# Fitting a helical minibinder to a *Pseudonocardia* oxidoreductase

A helical surface that mixes hydrophobic side chains with lysine and arginine poses a double problem: a binder has to cover greasy patches while leaving nearby charges access to water or a partner. Here that surface belongs to a deazaflavin-dependent oxidoreductase of the nitroreductase family from *Pseudonocardia*, and the binder has 65 residues in three helices.

Target sequence: MAARKTGTPPRWLKPMNRVLMGVQRLGLGMKELPVLTVPGRRSGEPRYTPVSVLHLDGQRYLLVGYPGADWGRNARAAGRGTLSVGRTAEPVRLIELDAQAALPVLREWPVAFEQGAGMMRDAGVVEAVTPEAFEKIAGVCPVFRIEADPGPAGTDR

Starting binder: MNPFEEFYDTVEAVINGEKSLEDLAEAVKEFEKRAYSYPAPPGEAERALERIVKALERLERKLKQ

Predicted complex (target, then binder):
């Protein structure tokens, strides 16, 4: 008997993220646990989300693995945020890719992040943890390129 | 064993001086390996995680004294 899948994150994911943030504040988190901070699009309050950062061909990328997730909507609205790892905080721009540009990132995602990809499969977002299955969510799950956010442009020259 | 209970117990043991922060760092690794695939009823996992959040907050306050 097949269970229905909703395409949404499990309800325990939010409190899990709070545990991970608490562990991070104590200095006990894994060195590879980046945290993205963006303002909430309605409240303006900072929102903190542990993310996976894909490094591909000298660029950095994020995938919104659950379509409609609040952090993805907030990232789209803000177009920028702060990427924190340990004690380092980097201001970044978040450039949303179109479906075609997203394909190389999507193909690599299940190779790089097998556990997170498995959660997406279990939620019904993808059919399998494979590059072919991930191609099918191009244009459905937002993909952002992360760029360093340069200082204020131009006025001192 | 239930990874949520194991992690909670380790946080409490650190609060009580029975285990070290190094022990807790190892427990974090084991928790992340096991928690995502543990078949807990949905409400149970959520409540267990909320307990862990509060225990971590208590530990954080203790370390700042």
């Amino acid at each position: 008997m097949a269970a229905r899948k909703t395409g949404t994150p499990p309800r325990w994911l939010k409190p899990m993220n709070r545990v991970l943030m608490g562990v991070q504040r104590l200095g006990l988190g894994m060195k590879e646990l980046p945290v993205l901070t963006v303002p909430g699009r309605r409240s303006g309050e900072p929102r903190y989300t542990p993310v996976s950062v894909l490094h591909l061909d000298g660029q950095r990328y994020l995938l919104v693995g659950y379509p409609g997730a609040d952090w993805g909507r907030n990232a789209r609205a803000a177009g920028r945020g702060t990427l924190s790892v340990g004690r380092t905080a980097e201001p970044v721009r978040l450039i949303e890719l179109d479906a075609q540009a997203a394909l190389p990132v999507l193909r690599e995602w299940p190779v790089a992040f097998e556990q997170g990809a498995g959660m997406m499969r279990d939620a019904g977002v993808v059919e399998a943890v494979t590059p072919e299955a991930f191609e099918k969510i191009a244009g459905v799950c937002p993909v952002f390129r992360i760029e360093a956010d340069p200082g204020p442009a131009g006025t001192d020259r | 064993m239930n990874p949520f209970e194991e992690f909670y117990d380790t946080v409490e043991a650190v609060i009580n001086g029975e285990k070290s922060l190094e022990d807790l760092a190892e427990a974090v690794k084991e928790f992340e390996k096991r928690a995502y695939s543990y078949p807990a009823p949905p409400g149970e996992a959520e409540r267990a995680l909320e307990r862990i959040v509060k225990a971590l907050e208590r530990l954080e306050r203790k370390l700042k004294q």

All structures and binding effects described here are computed, not measured. Each candidate makes substitutions in the parent sequence, meaning the best binder so far. Target residues are always identified as such; all others belong to the binder.

## 1. E50W

Built from the starting sequence, the E50W candidate is predicted to be the stronger binder. On helix 3, glutamate meets only target P15, whereas tryptophan spans target K14, P15 and R18. Its broad ring plausibly covers both the proline and the hydrocarbon stems of the basic residues. W50 is carried forward.

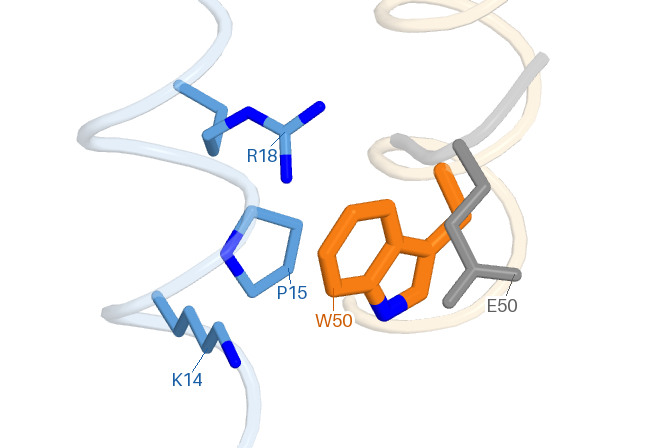
E50W beside target K14, P15 and R18, with the old side chain gray, the new one orange and target residues blue. Throughout, dashed lines are the polar contacts of just the one model drawn; the discussion ignores those that don't recur across predictions.

## 2. E46M/I52M

In this model, E46M/I52M appears to leave the binder far worse at binding. Both methionines keep the old neighbors, but position 46 loses its salt bridge to target R11. That lost charge pair is a likely cost, though I52M may contribute.

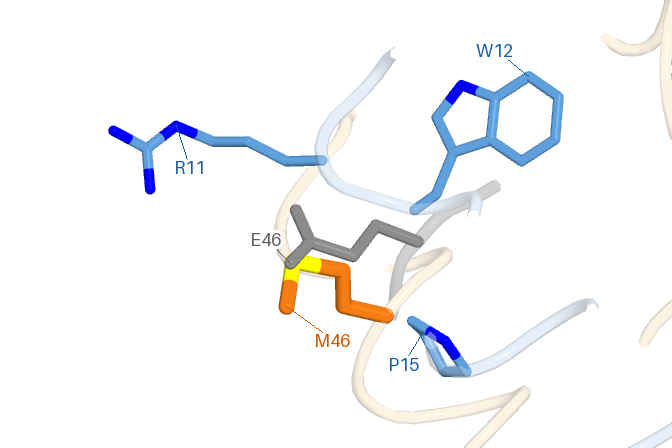
E46M beside target R11, W12 and P15.

## 3. L49T

For L49T, predicted affinity declines steeply from the parent sequence. Leucine on helix 3 nestles against target W12, P15 and M16. Threonine, shorter and more polar, no longer reaches the tryptophan, which suggests that this hydrophobic patch needs filling.

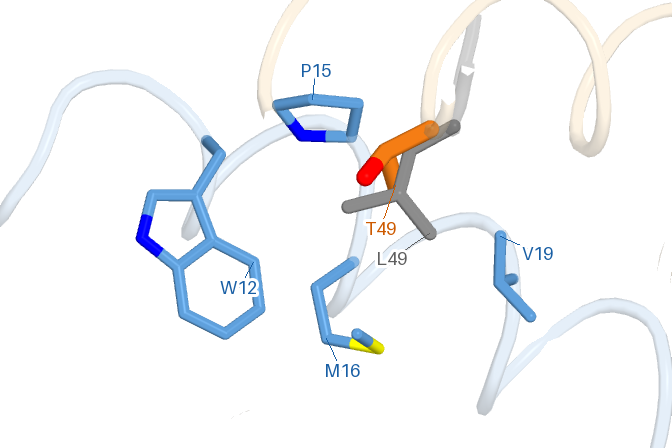
L49T among target W12, P15, M16 and V19.

## 4. L49I

Made from the parent sequence, the L49I candidate is expected to be the weaker binder. Isoleucine keeps leucine's partners, although W50 loses target K14. Since the two side chains are isomers, shape probably matters here as well as hydrophobicity.

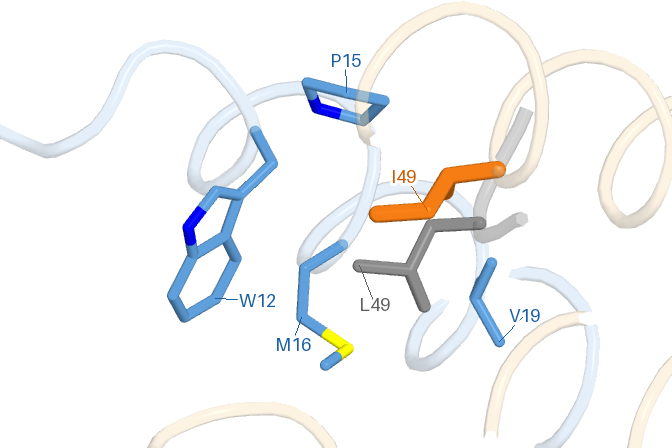
L49I among target W12, P15, M16 and V19.

## 5. E32Y/P42E

As modelled, E32Y/P42E leaves binding weaker. Position 32 on helix 2 stays against target M30, while position 42 on helix 3, previously without a stable partner, reaches target P10. These contacts do not explain the decline.

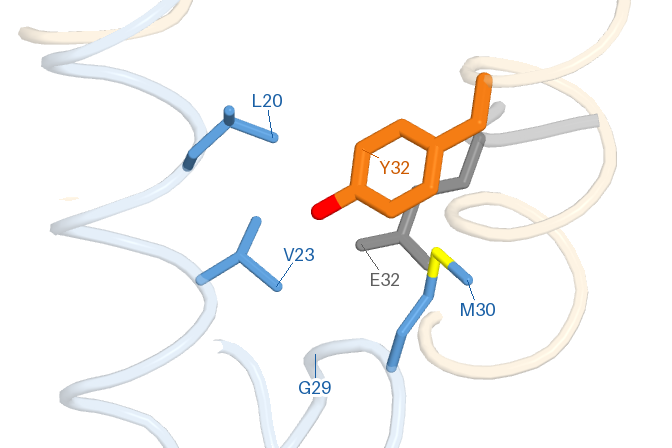
E32Y near target L20, V23, G29 and M30.

## 6. L49N

The affinity forecast for L49N is a large drop. Asparagine trades leucine's packing against target W12 for a hydrogen bond to that residue's backbone, and touches target P15, M16 and V19. The bond probably cannot repay the cost of stripping water from an amide in such greasy surroundings.

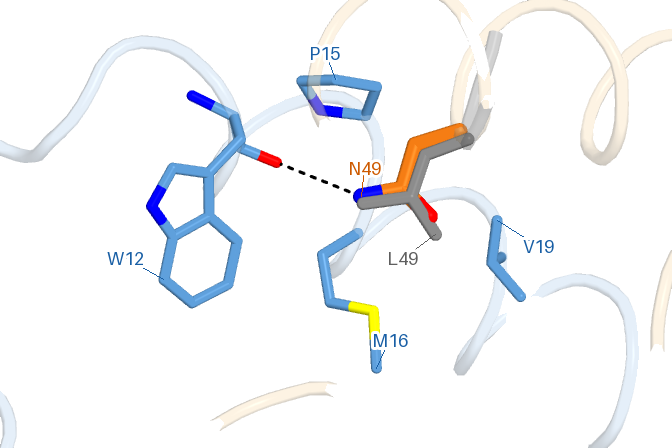
L49N among target W12, P15, M16 and V19.

## 7. F31W/L56Y

The F31W/L56Y candidate is predicted to bind less well than the parent sequence. W31 adds target V19 and L20, while Y56 leaves target V19 for target G22, V23 and L26, hydrogen-bonding to the glycine backbone. However, Y36 and L49 both lose target W12, so the larger rings may unseat existing packing.

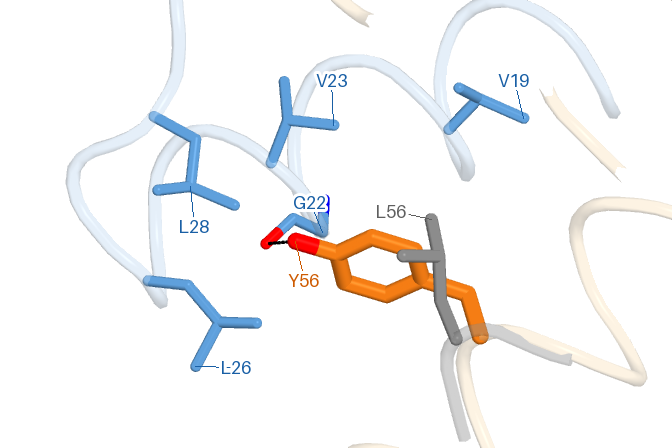
L56Y near target V19, G22, V23, L26 and L28.

## 8. L56M/L63R

In the model, L56M/L63R leaves binding about the same. Methionine keeps target V19 and adds target G22 and V23, while position 63 still only grazes target L26. Elsewhere, E32 loses target M30. The parent sequence stays.

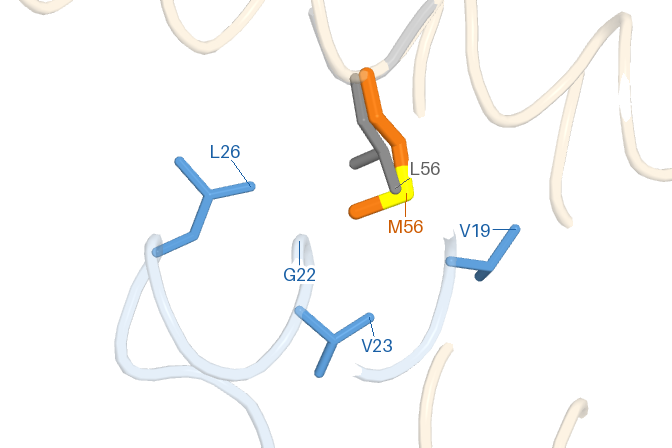
L56M beside target V19, G22, V23 and L26.

## 9. A35E/W50Y

For A35E/W50Y, computed affinity falls sharply. The binder cannot be placed reliably, so its new contacts are unknown. Adding charge where alanine skims target M16 could be costly, as could shrinking the ring at position 50.

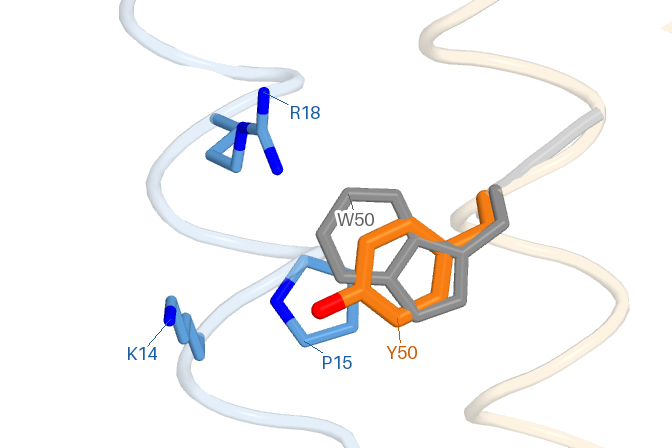
W50Y with target K14, P15 and R18.

## 10. Y36L/W50E

Derived from the parent sequence, Y36L/W50E is predicted to be much the weaker binder. Leucine on helix 2 loses tyrosine's contact with target M16, and E50 only brushes target P15. The salt bridge from E57 to target R18 also disappears. This fits the earlier benefit of W50, though the share due to Y36L is unknown.

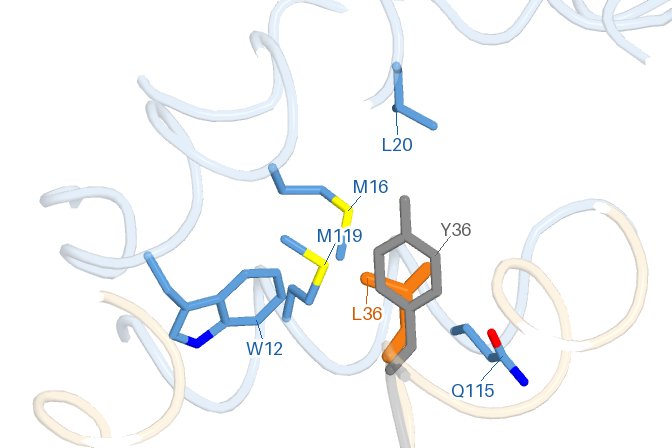
Y36L near target W12, M16, L20, Q115 and M119.

## 11. L21D/L49V

Modelling suggests that L21D/L49V leaves the binder far poorer at binding, and no dependable arrangement of the complex emerges. Valine may underfill the space at position 49, while aspartate adds charge where L21 lightly meets the hydrophobic target L28.

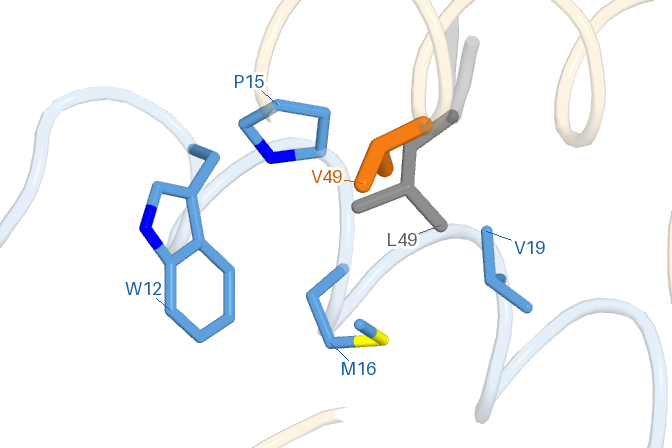
L49V with target W12, P15, M16 and V19.

## 12. Y36N/L49F

Expected affinity for Y36N/L49F lies far below that of the parent sequence. Phenylalanine retains leucine's partners, but N36 gives up target W12 and M16 and scarcely reaches target Q115 and M119. Losing tyrosine's coverage is a plausible cause, as is crowding by F49.

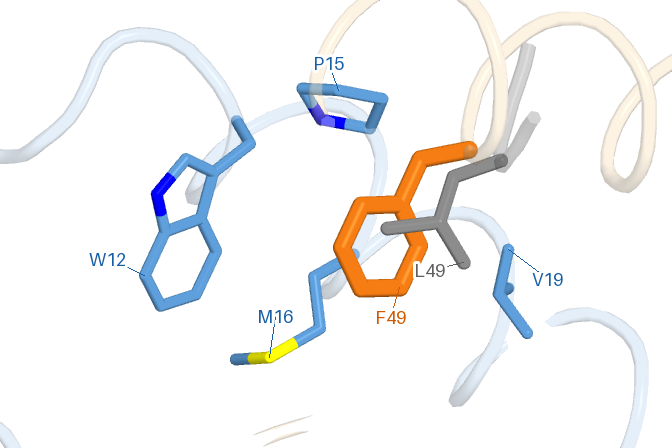
L49F among target W12, P15, M16 and V19.

## 13. F31Y

The F31Y candidate is predicted to bind about as well as the parent sequence, which is retained. The ring on helix 2 shifts from target M16 to target V19. E32 gains a backbone hydrogen bond with target Q115 while Y36 loses target W12, perhaps an even trade.

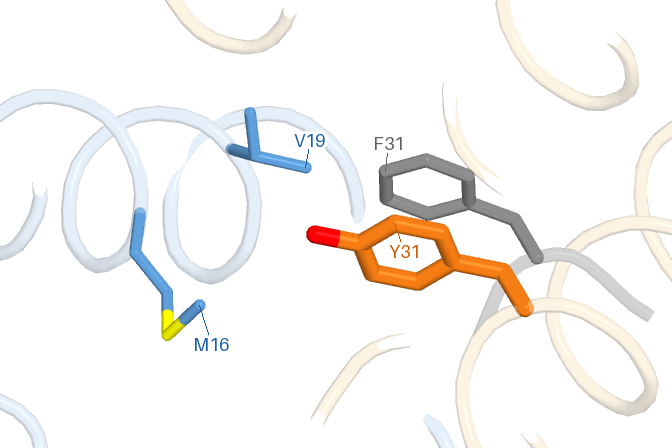
F31Y beside target M16 and V19.

## 14. A35V/P42E

In this model, A35V/P42E appears to make the binder better at binding. Valine rests against target M1 and M16, where alanine makes little contact. Unlike proline, E42 forms a salt bridge with target R4, lies against target P10 and R11, and hydrogen-bonds to the latter's backbone. A40 also pairs its backbone with that of target A2.

Engaging the target's N-terminal loop probably helps, but P42E also appears in the unfavorable candidate 5, so the credit belongs to the pair. Both substitutions are carried forward.

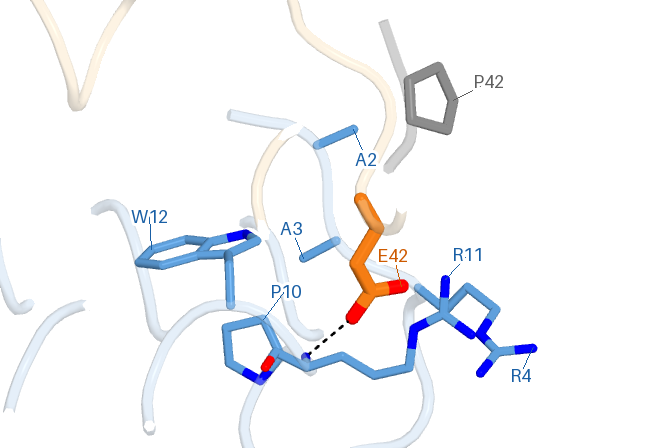
P42E near target A2, A3, R4, P10, R11 and W12.

## 15. A25E/V28Y

For A25E/V28Y, predicted affinity improves on the parent sequence. On helix 2, E25 settles against target L28, which alanine hardly reaches, and Y28 keeps target V23 while adding target G29. L56 gains target V23 too. Fuller coverage of this end of the site may explain the gain, and both substitutions are kept.

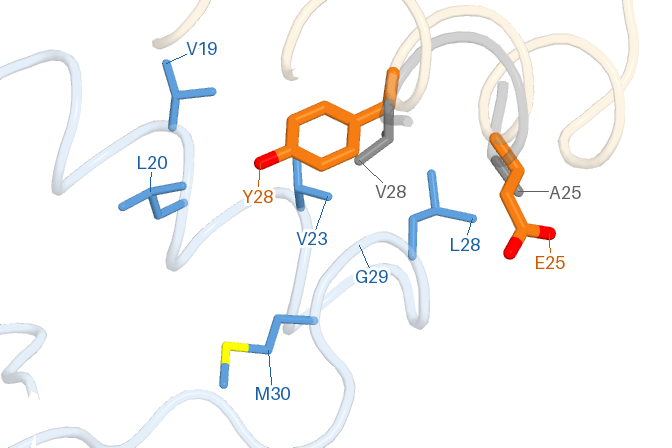
V28Y and A25E near target V19, L20, V23, L28, G29 and M30.

## 16. G43L/L56E

Built on the updated parent sequence, G43L/L56E is expected to be the weaker binder. Position 43 remains at the fringe of target R11. E56 keeps target V19 but exchanges target V23 for target G22 and L26, nonpolar company that probably suits a carboxylate poorly.

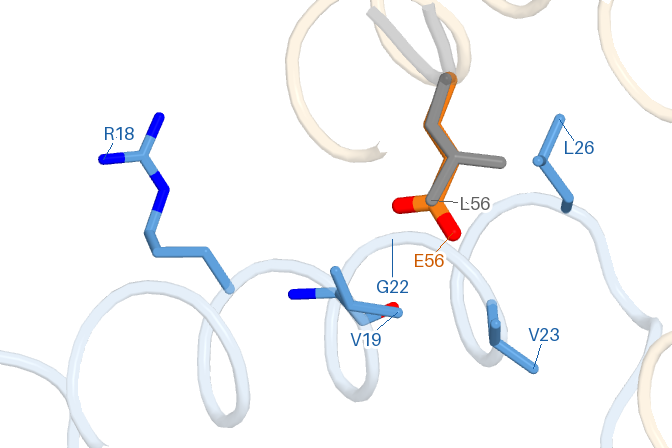
L56E near target R18, V19, G22, V23 and L26.

## 17. E42P/W50E

As computed, E42P/W50E leaves binding much weaker. Restoring these starting residues removes the salt bridge to target R4, the hydrogen bond to target R11 and the ring across target K14, P15 and R18. Contacts with target M1 also recede, so both loop and helix appear less well held.

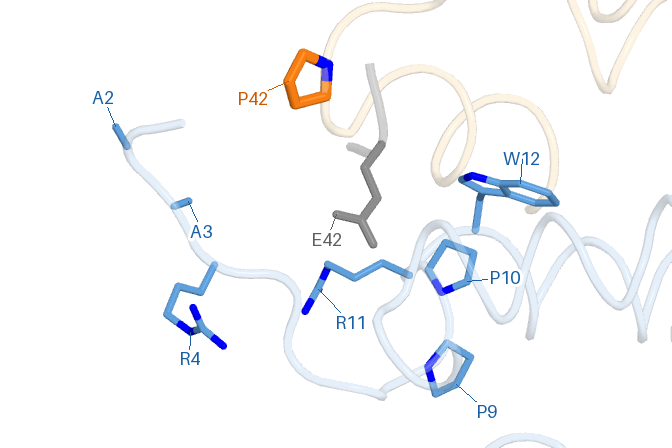
E42P near target A2, A3, R4 and P9 through W12.

## 18. E42T/L63F

The affinity prediction for E42T/L63F is a decline. Phenylalanine meets target L26 more fully than leucine does, but threonine replaces glutamate's loop network with a contact to target W12. F4, V35 and Y36 also lose interactions with target M1. The loop losses may outweigh the added packing.

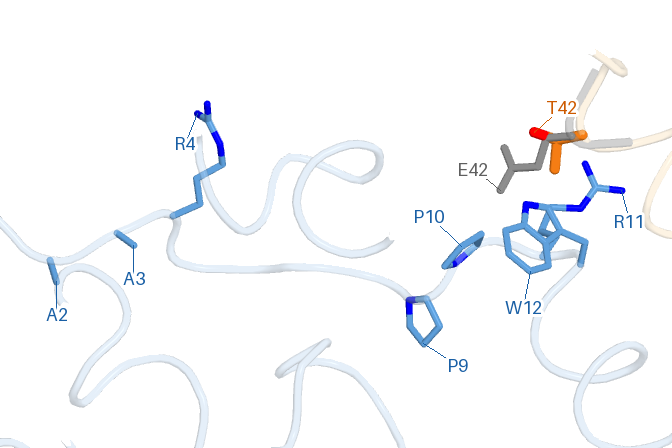
E42T near target A2, A3, R4 and P9 through W12.

## 19. E46D/L49E

Against the parent sequence, E46D/L49E is predicted to be by far the weaker binder, with no trustworthy bound structure. Glutamate would bring charge into leucine's hydrophobic patch, and the shorter aspartate might strain the salt bridge to target R11.

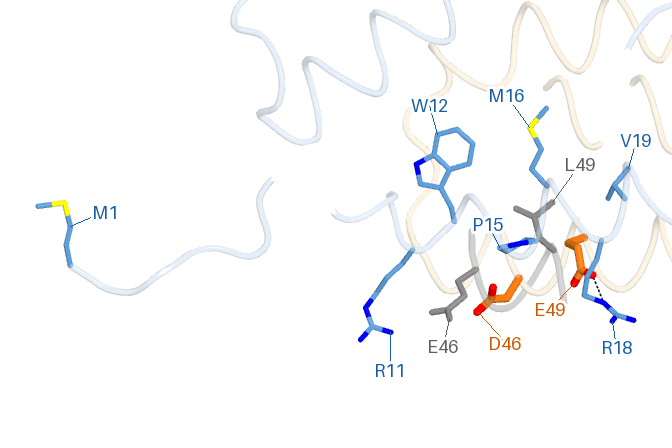
L49E and E46D with target M1, R11, W12, P15, M16, R18 and V19.

## The resulting design

Candidate 15 is the best overall. It carries A25E/V28Y/A35V/P42E/E50W and is predicted to bind far better than the starting design.

Final binder: MNPFEEFYDTVEAVINGEKSLEDLEEAYKEFEKRVYSYPAPEGEAERALWRIVKALERLERKLKQ

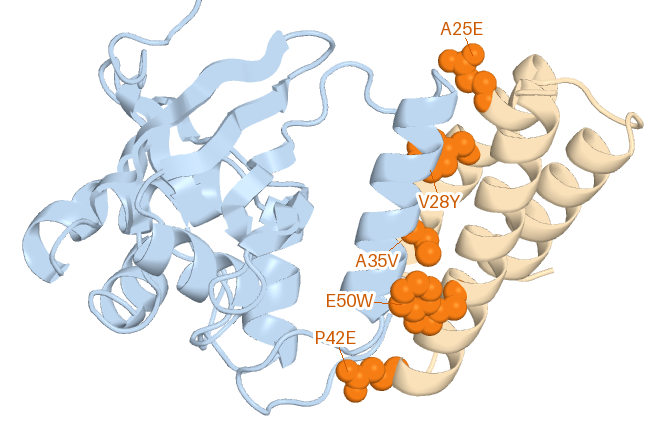
The final complex, with the target pale blue, the binder pale orange and side chains that differ from the start as orange spheres.

## What this target wants

The predictions favor a closely fitted hydrophobic center. Leucine at position 49 suits target W12, P15 and M16 better than isoleucine, threonine or asparagine does, and tryptophan at 50 improves on glutamate over target K14, P15 and R18. Position 31 accepts phenylalanine or tyrosine. Single substitutions support these conclusions.

Paired substitutions suggest the rest: tyrosine at 36 to span target W12, M16, Q115 and M119, and leucine or methionine at 56. Around this center, the favored designs place glutamates at 42 and 46 opposite target R4 and R11. V35 with E42 engages the target's N-terminal loop, while E25 with Y28 covers target V23, L28 and G29.

The predictions argue against polar residues at 49, against shrinking the rings at 36 and 50, and against giving up the salt bridges. Extra bulk looks most useful where it extends the interface while leaving the central packing and loop contacts intact.